Fitting a nanobody to a charged helical surface

Glutamate and lysine make awkward binding partners. Their charged tips need water or a polar partner, while their hydrocarbon stems can lie against greasy side chains. This site, on a DUF305 domain-containing protein from Bordetella, mixes both with leucines along a largely helical surface, so a binder has to cover the carbon without stranding the charges.

The target sequence: MPTQAQQTAAPAGGAVSAQHDKAMGELAGADKDFLENAAQSGHFEIEGSKLALEKSGNADVKTFAQKMIDEHGKVGAALAALAKQKGYDAPSGPSLMQQAKLKTLDMSDDGFDKRYAEMVGVTAHEDAVTLFRKASEEAKDPDVKAFAAKTLPALKEHLTASRALQSKVGGGK

The starting nanobody: QVQLVESGGGLVQAEGSLRLSCLVSGDISGSFFMGWYRQAPGKQREFVARILSYLLIRYADSVRGRFTISKDNSKKTLYLQMGSLQPEDTAVYYCRLIDYGDYWGQGTQVTVSS

Predicted complex (target, then binder):
Amino acid sequence: MPTQAQQTAAPAGGAVSAQHDKAMGELAGADKDFLENAAQSGHFEIEGSKLALEKSGNADVKTFAQKMIDEHGKVGAALAALAKQKGYDAPSGPSLMQQAKLKTLDMSDDGFDKRYAEMVGVTAHEDAVTLFRKASEEAKDPDVKAFAAKTLPALKEHLTASRALQSKVGGGK
Amino acid sequence: QVQLVESGGGLVQAEGSLRLSCLVSGDISGSFFMGWYRQAPGKQREFVARILSYLLIRYADSVRGRFTISKDNSKKTLYLQMGSLQPEDTAVYYCRLIDYGDYWGQGTQVTVSS
Repeated sequence: MPTQAQQTAAPAGGAVSAQHDKAMGELAGADKDFLENAAQSGHFEIEGSKLALEKSGNADVKTFAQKMIDEHGKVGAALAALAKQKGYDAPSGPSLMQQAKLKTLDMSDDGFDKRYAEMVGVTAHEDAVTLFRKASEEAKDPDVKAFAAKTLPALKEHLTASRALQSKVGGGK
Repeated sequence: QVQLVESGGGLVQAEGSLRLSCLVSGDISGSFFMGWYRQAPGKQREFVARILSYLLIRYADSVRGRFTISKDNSKKTLYLQMGSLQPEDTAVYYCRLIDYGDYWGQGTQVTVSS
């Protein structure tokens, strides 16, 4: 449902509502920032990996890219559902900075595989692991905290796989 | 299941124009890659144009300035407007979708007579 999620819930029905609104305001800070950044990062992974399926002739890159599309797609759907449950419409695409990175990646030809493995593979997953680890430890909303903790192992596996891919495309190209 | 159906091919004289369409059926995300490829007789399939977003549009050098790719998300349709057609543009043109899978259409024949 496309709603104006930024509209504040002006009416408060009592002390419980006021405490809930204040707690949601505090959670909307760091917890909302997590949901926003996590959604943007997932879209970045998916779009970068679609470029890889288009541009790469390397079977290892294509296998990794398909895995990123599939798994970040599932994570992204779960994240969007959680965000909606909390009254937040998560971003539907990468950040402006991430879009610029995708444009740079798209302009690569001979060095595409190496740049993809570094930018979309290793660097993005290092950032994602840091982001999700922090939320798994510090998020105030218990559903956000649980989501981060549940997702973190898959991101660590992705990071390991991305480092292996980086070694293959750096050594074989 | 996702299916792609191309249309709009045909026979046209050199310097003429054609508009190809590719209708997508099935569940697709809001951020999907679509593109056009072509295969001339005896040649390998080659890239023509692709759109992921309005910022990520790419053309093959051989068609830049003559072809325009676009999509209409509400109609789930990809377009290729082809102008200044030459005999070397003769090929079967294929629509491609990269979303949760990598899908190809059946192709539509474009023939440019001199």

Every structure and binding effect described here came from computation, with none measured in the lab. Numbering runs sequentially along each chain, without an antibody numbering scheme. Each candidate carried one or two swaps in the nanobody and was compared with the parent, the best design up to that point.

1. S31→N, in CDR1, was expected to make little difference. Asparagine kept serine's hydrogen bond to the target's E47, though the backbone hydrogen bond to target K50 disappeared. Either small polar residue seemed able to serve the glutamate, and the parent kept its serine.

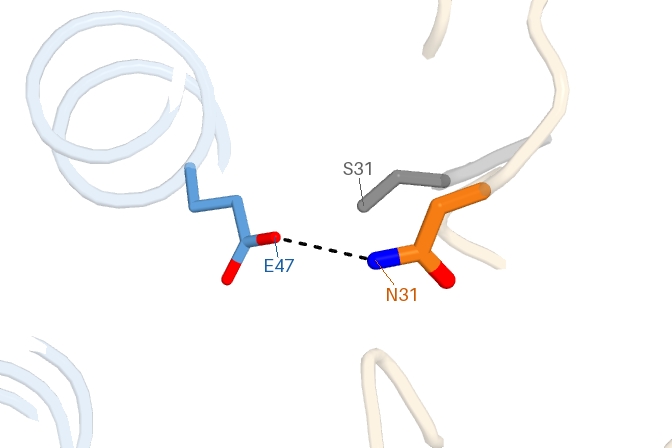
S31→N beside target E47, with the old side chain in gray, the new one in orange and target residues in blue, as in the other close-ups. Dashes in these pictures mark polar contacts in a single prediction; some don't hold up in repeat predictions, and the text doesn't count them.

2. L52→F, in CDR2, was expected to help, and this candidate became the parent. Leucine had rested against the target's E47 and L51, whereas phenylalanine touched only E47. A flat ring may cover the glutamate's stem well, but the contacts alone did not explain the gain.

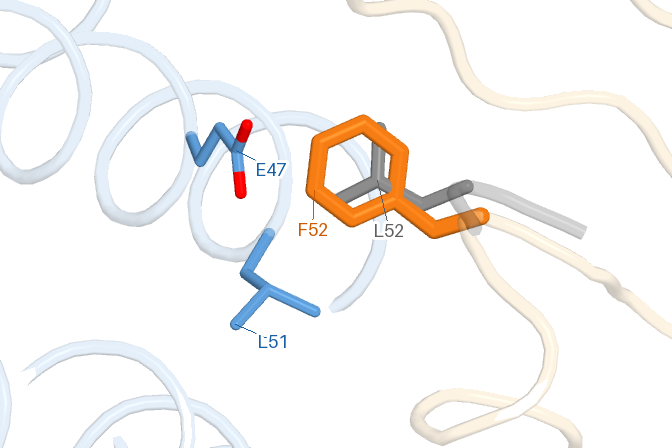
L52→F with target E47 and L51.

3. With F32→D in CDR1, predicted binding stayed about level, and the swap was dropped. Phenylalanine had only grazed the target's K50. Aspartate formed a salt bridge with it but also sat near the like charge of target E47. The binder's Y54 gained contacts with E47 and Q99, while its S31 lost its hydrogen bonds and its D99 lost the salt bridge to K50. The gains and losses apparently cancelled.

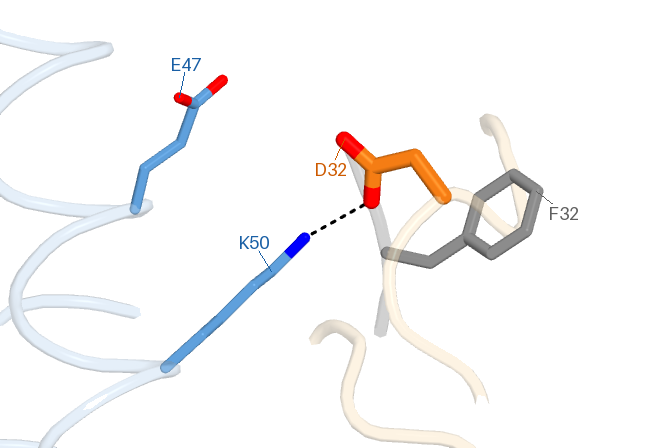
F32→D near target E47 and K50.

4. F33→L, also in CDR1, was expected to help greatly and was carried forward. The ring had lain against the target's E54, and leucine reached both E54 and L51. In this new parent, the binder's F52 also touched target K50 and L51. The smaller, branched side chain plausibly let the two hydrophobic residues settle together onto the helix.

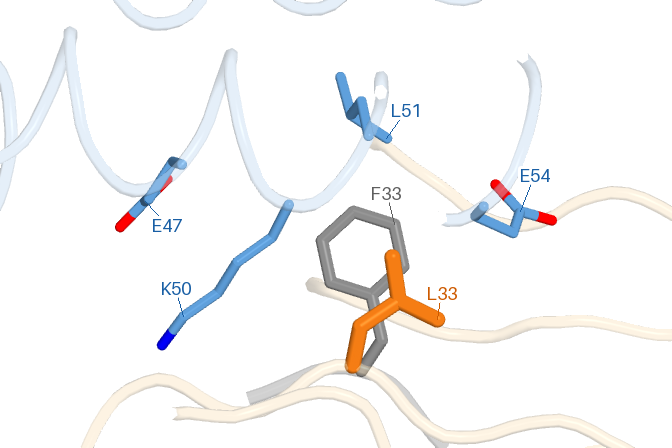
F33→L among target E47, K50, L51 and E54.

5. Together, F52→K and the CDR3 swap Y100→H were expected to hurt badly. In the parent, F52 covered the target's E47, K50 and L51, while Y100 leaned on target I69 and hydrogen-bonded to Q66 through its backbone. The candidate could not be placed reliably on the target. Lost hydrophobic cover was a possible cause, but neither swap could be blamed individually.

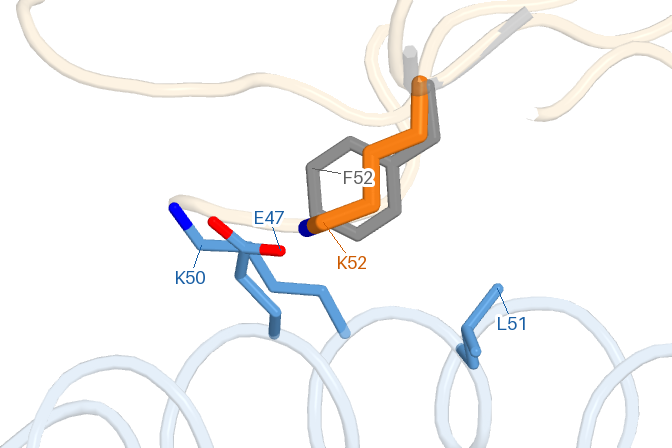
F52→K laid onto the earlier design's pose, with target E47, K50 and L51.

6. S31→L was expected to hurt, so serine stayed. The backbone hydrogen bond to the target's K50 survived, but the hydrogen bond to E47 gave way to nonpolar contact. Since asparagine had been tolerated here, the likely cost was leaving that carboxylate without its polar partner.

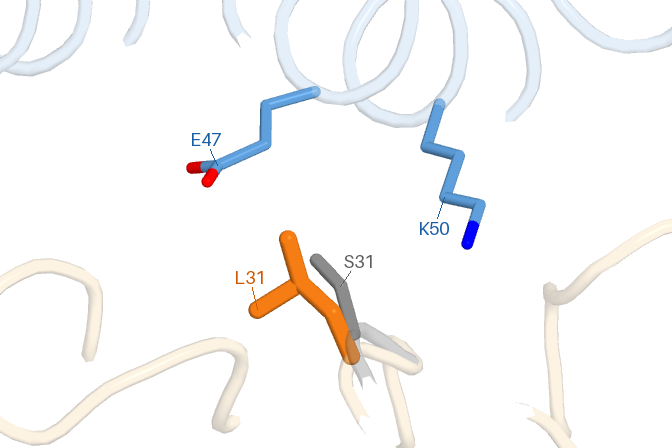
S31→L next to target E47 and K50.

7. F52→Y added a single hydroxyl and was expected to hurt severely. Tyrosine met the same target residues as phenylalanine, E47, K50 and L51, so the contacts offered no explanation. The hydroxyl may have been crowded or shut off from water without gaining a hydrogen bond.

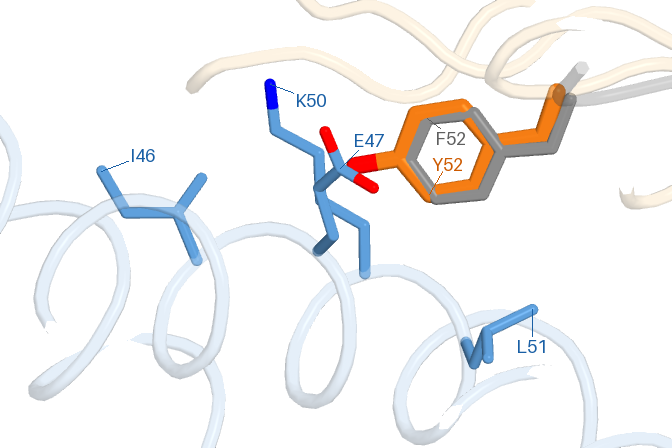
F52→Y with target I46, E47, K50 and L51.

8. For F52→M, the expected effect was roughly neutral, and phenylalanine remained. Methionine held on to the target's E47 and L51 but let go of K50, which the binder's L33 picked up. A flexible nonpolar side chain could apparently stand in for the ring.

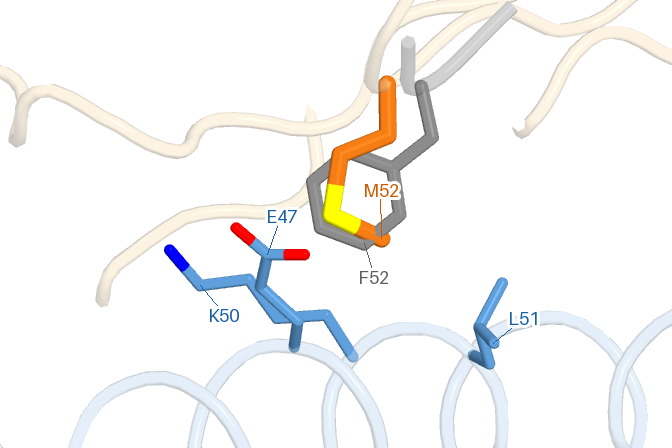
F52→M against target E47, K50 and L51.

9. The pair S31→H and F52→R was expected to hurt considerably. The parent's hydrogen bonds from S31 and its F52 contacts both centred on the target's E47 and K50, and with both residues replaced, no trustworthy binding arrangement emerged. As in candidate 5, a positive charge at binder position 52 was suspect, but the accompanying swap left the cause open.

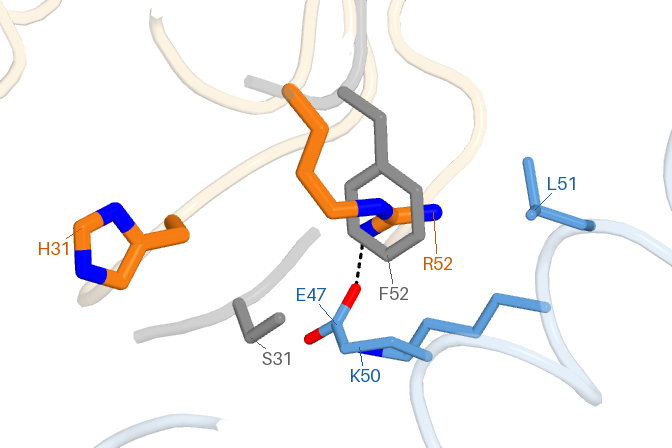
F52→R and S31→H, with target E47, K50 and L51.

10. A large loss was predicted for R58→Y in CDR2. Arginine had sat near the like charge of the target's K55, but it also formed a salt bridge with target D109. With tyrosine, the position of the whole nanobody became uncertain. The salt bridge probably mattered more than the nearby repulsion.

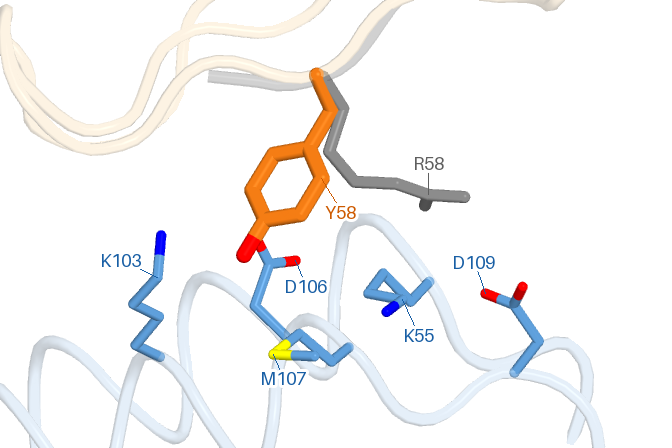
R58→Y laid onto the earlier design's pose, with target K55, K103, D106, M107 and D109.

11. R50→K, in CDR2, kept the charge and was expected to hurt. Like arginine, lysine lay against the target's E54 and formed salt bridges with E54 and D106. However, its charge came close to target K55, and the binder's L55 lost a backbone hydrogen bond to target K103. Arginine's broad, flat tip may span the two acids more comfortably.

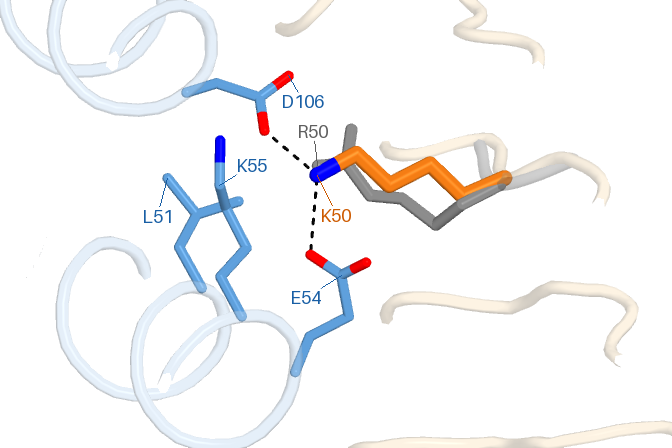
R50→K among target L51, E54, K55 and D106.

12. Exchanging one isomer for another, I98→L in CDR3, was expected to hurt a great deal. Isoleucine had nestled against the target's K50, L53 and E54, and leucine missed E54. Moving the branch one carbon farther from the backbone seemed enough to spoil a close fit.

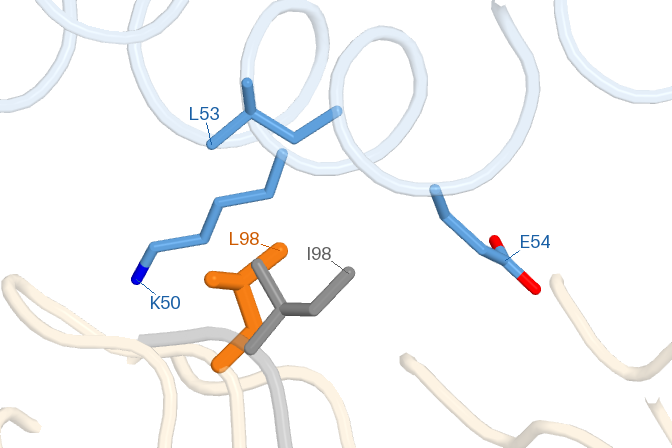
I98→L against target K50, L53 and E54.

13. R96→K, also in CDR3, brought a steep drop in predicted binding. Arginine had only brushed the target's L53 and E54, and lysine made no lasting contact. Elsewhere, the binder's R58 gained a hydrogen bond to the backbone of target D106, while its L55 lost the one to K103. These small shifts hardly accounted for the drop, so arginine may have been supporting the loop's shape.

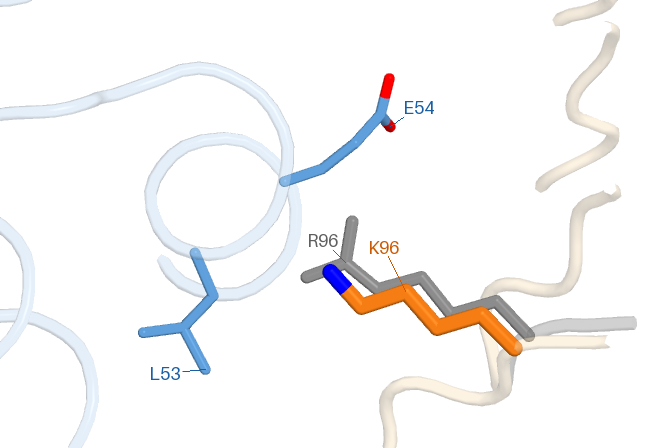
R96→K near target L53 and E54.

14. Made together in CDR1, S31→Q and F32→N were expected to help, and the candidate became the parent. Glutamine preserved serine's hydrogen bonds to the target's E47 and K50, added one to H43, and lay along both H43 and E47. Asparagine gave up phenylalanine's faint contact with K50 and found no steady partner. Glutamine's longer reach was an appealing explanation, though neither swap was tried alone.

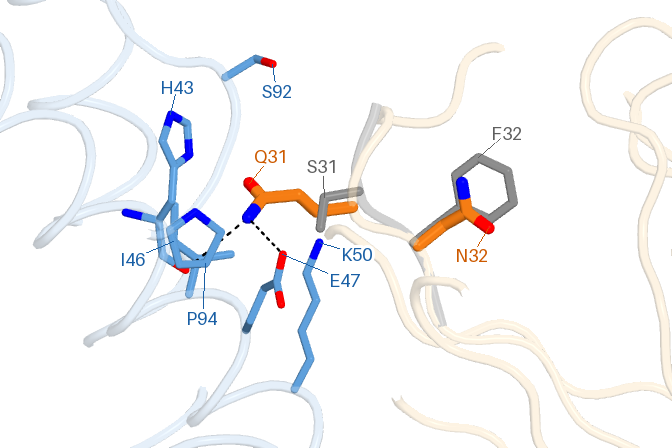
S31→Q and F32→N, with target H43, I46, E47, K50, S92 and P94.

15. S29→D in CDR1, combined with I98→V, was expected to hurt, and the parent stood. Aspartate turned serine's hydrogen bond with the target's K50 into a salt bridge. Valine still touched K50 and L53 but fell short of E54. That echoed leucine's lost contact in candidate 12, although the effects of the two swaps could not be separated.

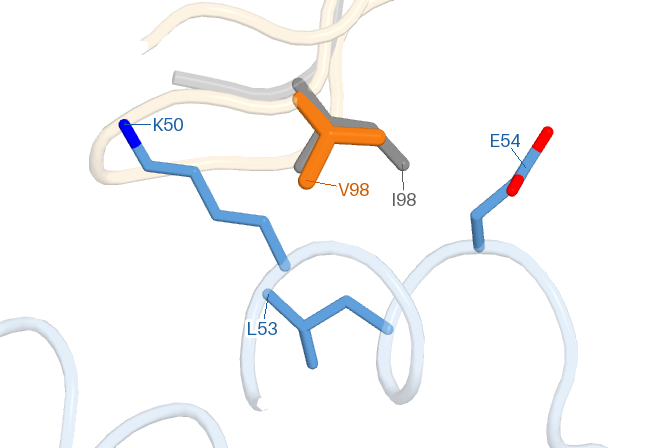
I98→V with target K50, L53 and E54.

16. I98→Y was expected to hurt heavily. Where isoleucine had fitted against the target's K50, L53 and E54, tyrosine left the nanobody without a dependable placement. The ring was probably too bulky for a spot that appeared sensitive to shape.

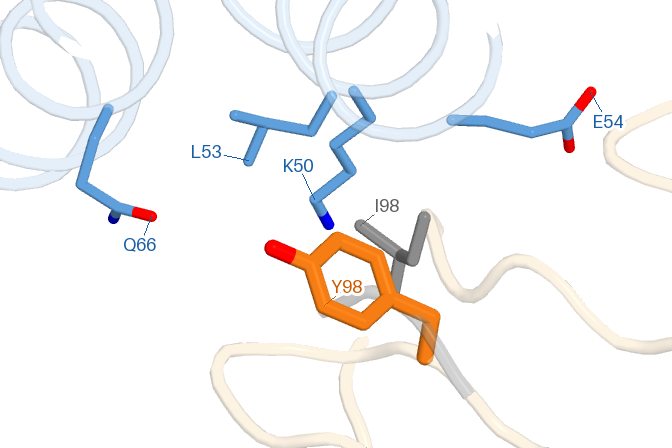
I98→Y with target K50, L53, E54 and Q66.

The best design overall was candidate 14, carrying S31→Q, F32→N, F33→L and L52→F. It was predicted to bind far better than the starting nanobody, with a confidently modelled interface.

Its sequence: QVQLVESGGGLVQAEGSLRLSCLVSGDISGQNLMGWYRQAPGKQREFVARIFSYLLIRYADSVRGRFTISKDNSKKTLYLQMGSLQPEDTAVYYCRLIDYGDYWGQGTQVTVSS

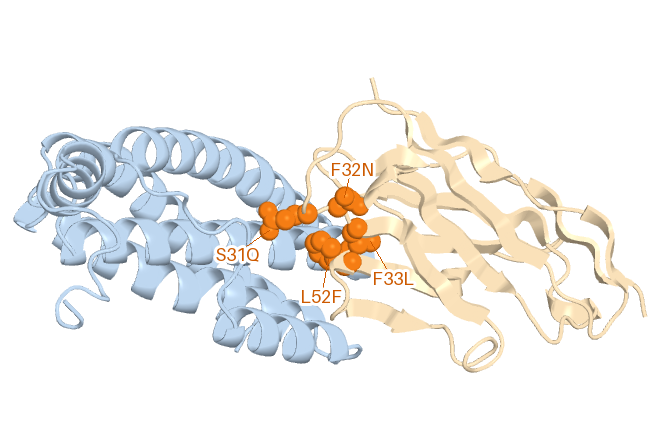
The final complex, with the target in pale blue, the binder in pale orange and the side chains that differ from the start as orange spheres.

For this target, the predictions favored closely fitted nonpolar side chains over the helical stretch from E47 to E54. In the binder, that meant leucine at 33, phenylalanine or methionine at 52, and isoleucine at 98.

Around that core, they favored polar partners for the target's charges. Binder position 31 suited a side chain able to hydrogen-bond to E47, with glutamine also reaching H43. The binder's R50 paired with target E54 and D106, and its R58 with D109. Its S29 and D99 met target K50, its L56 lay against L102, K103 and D106, and its Y100 backbone held Q66, though none of these residues was varied alone.

The predictions argued against leucine at binder position 31, tyrosine at 52 or 58, lysine in place of arginine at 50 or 96, and leucine or tyrosine at 98. Positive charge at 52 and valine at 98 also looked unfavorable, but only in paired swaps. On this surface, matching a side chain's charge or greasiness was often not enough, and its exact shape appeared to matter too.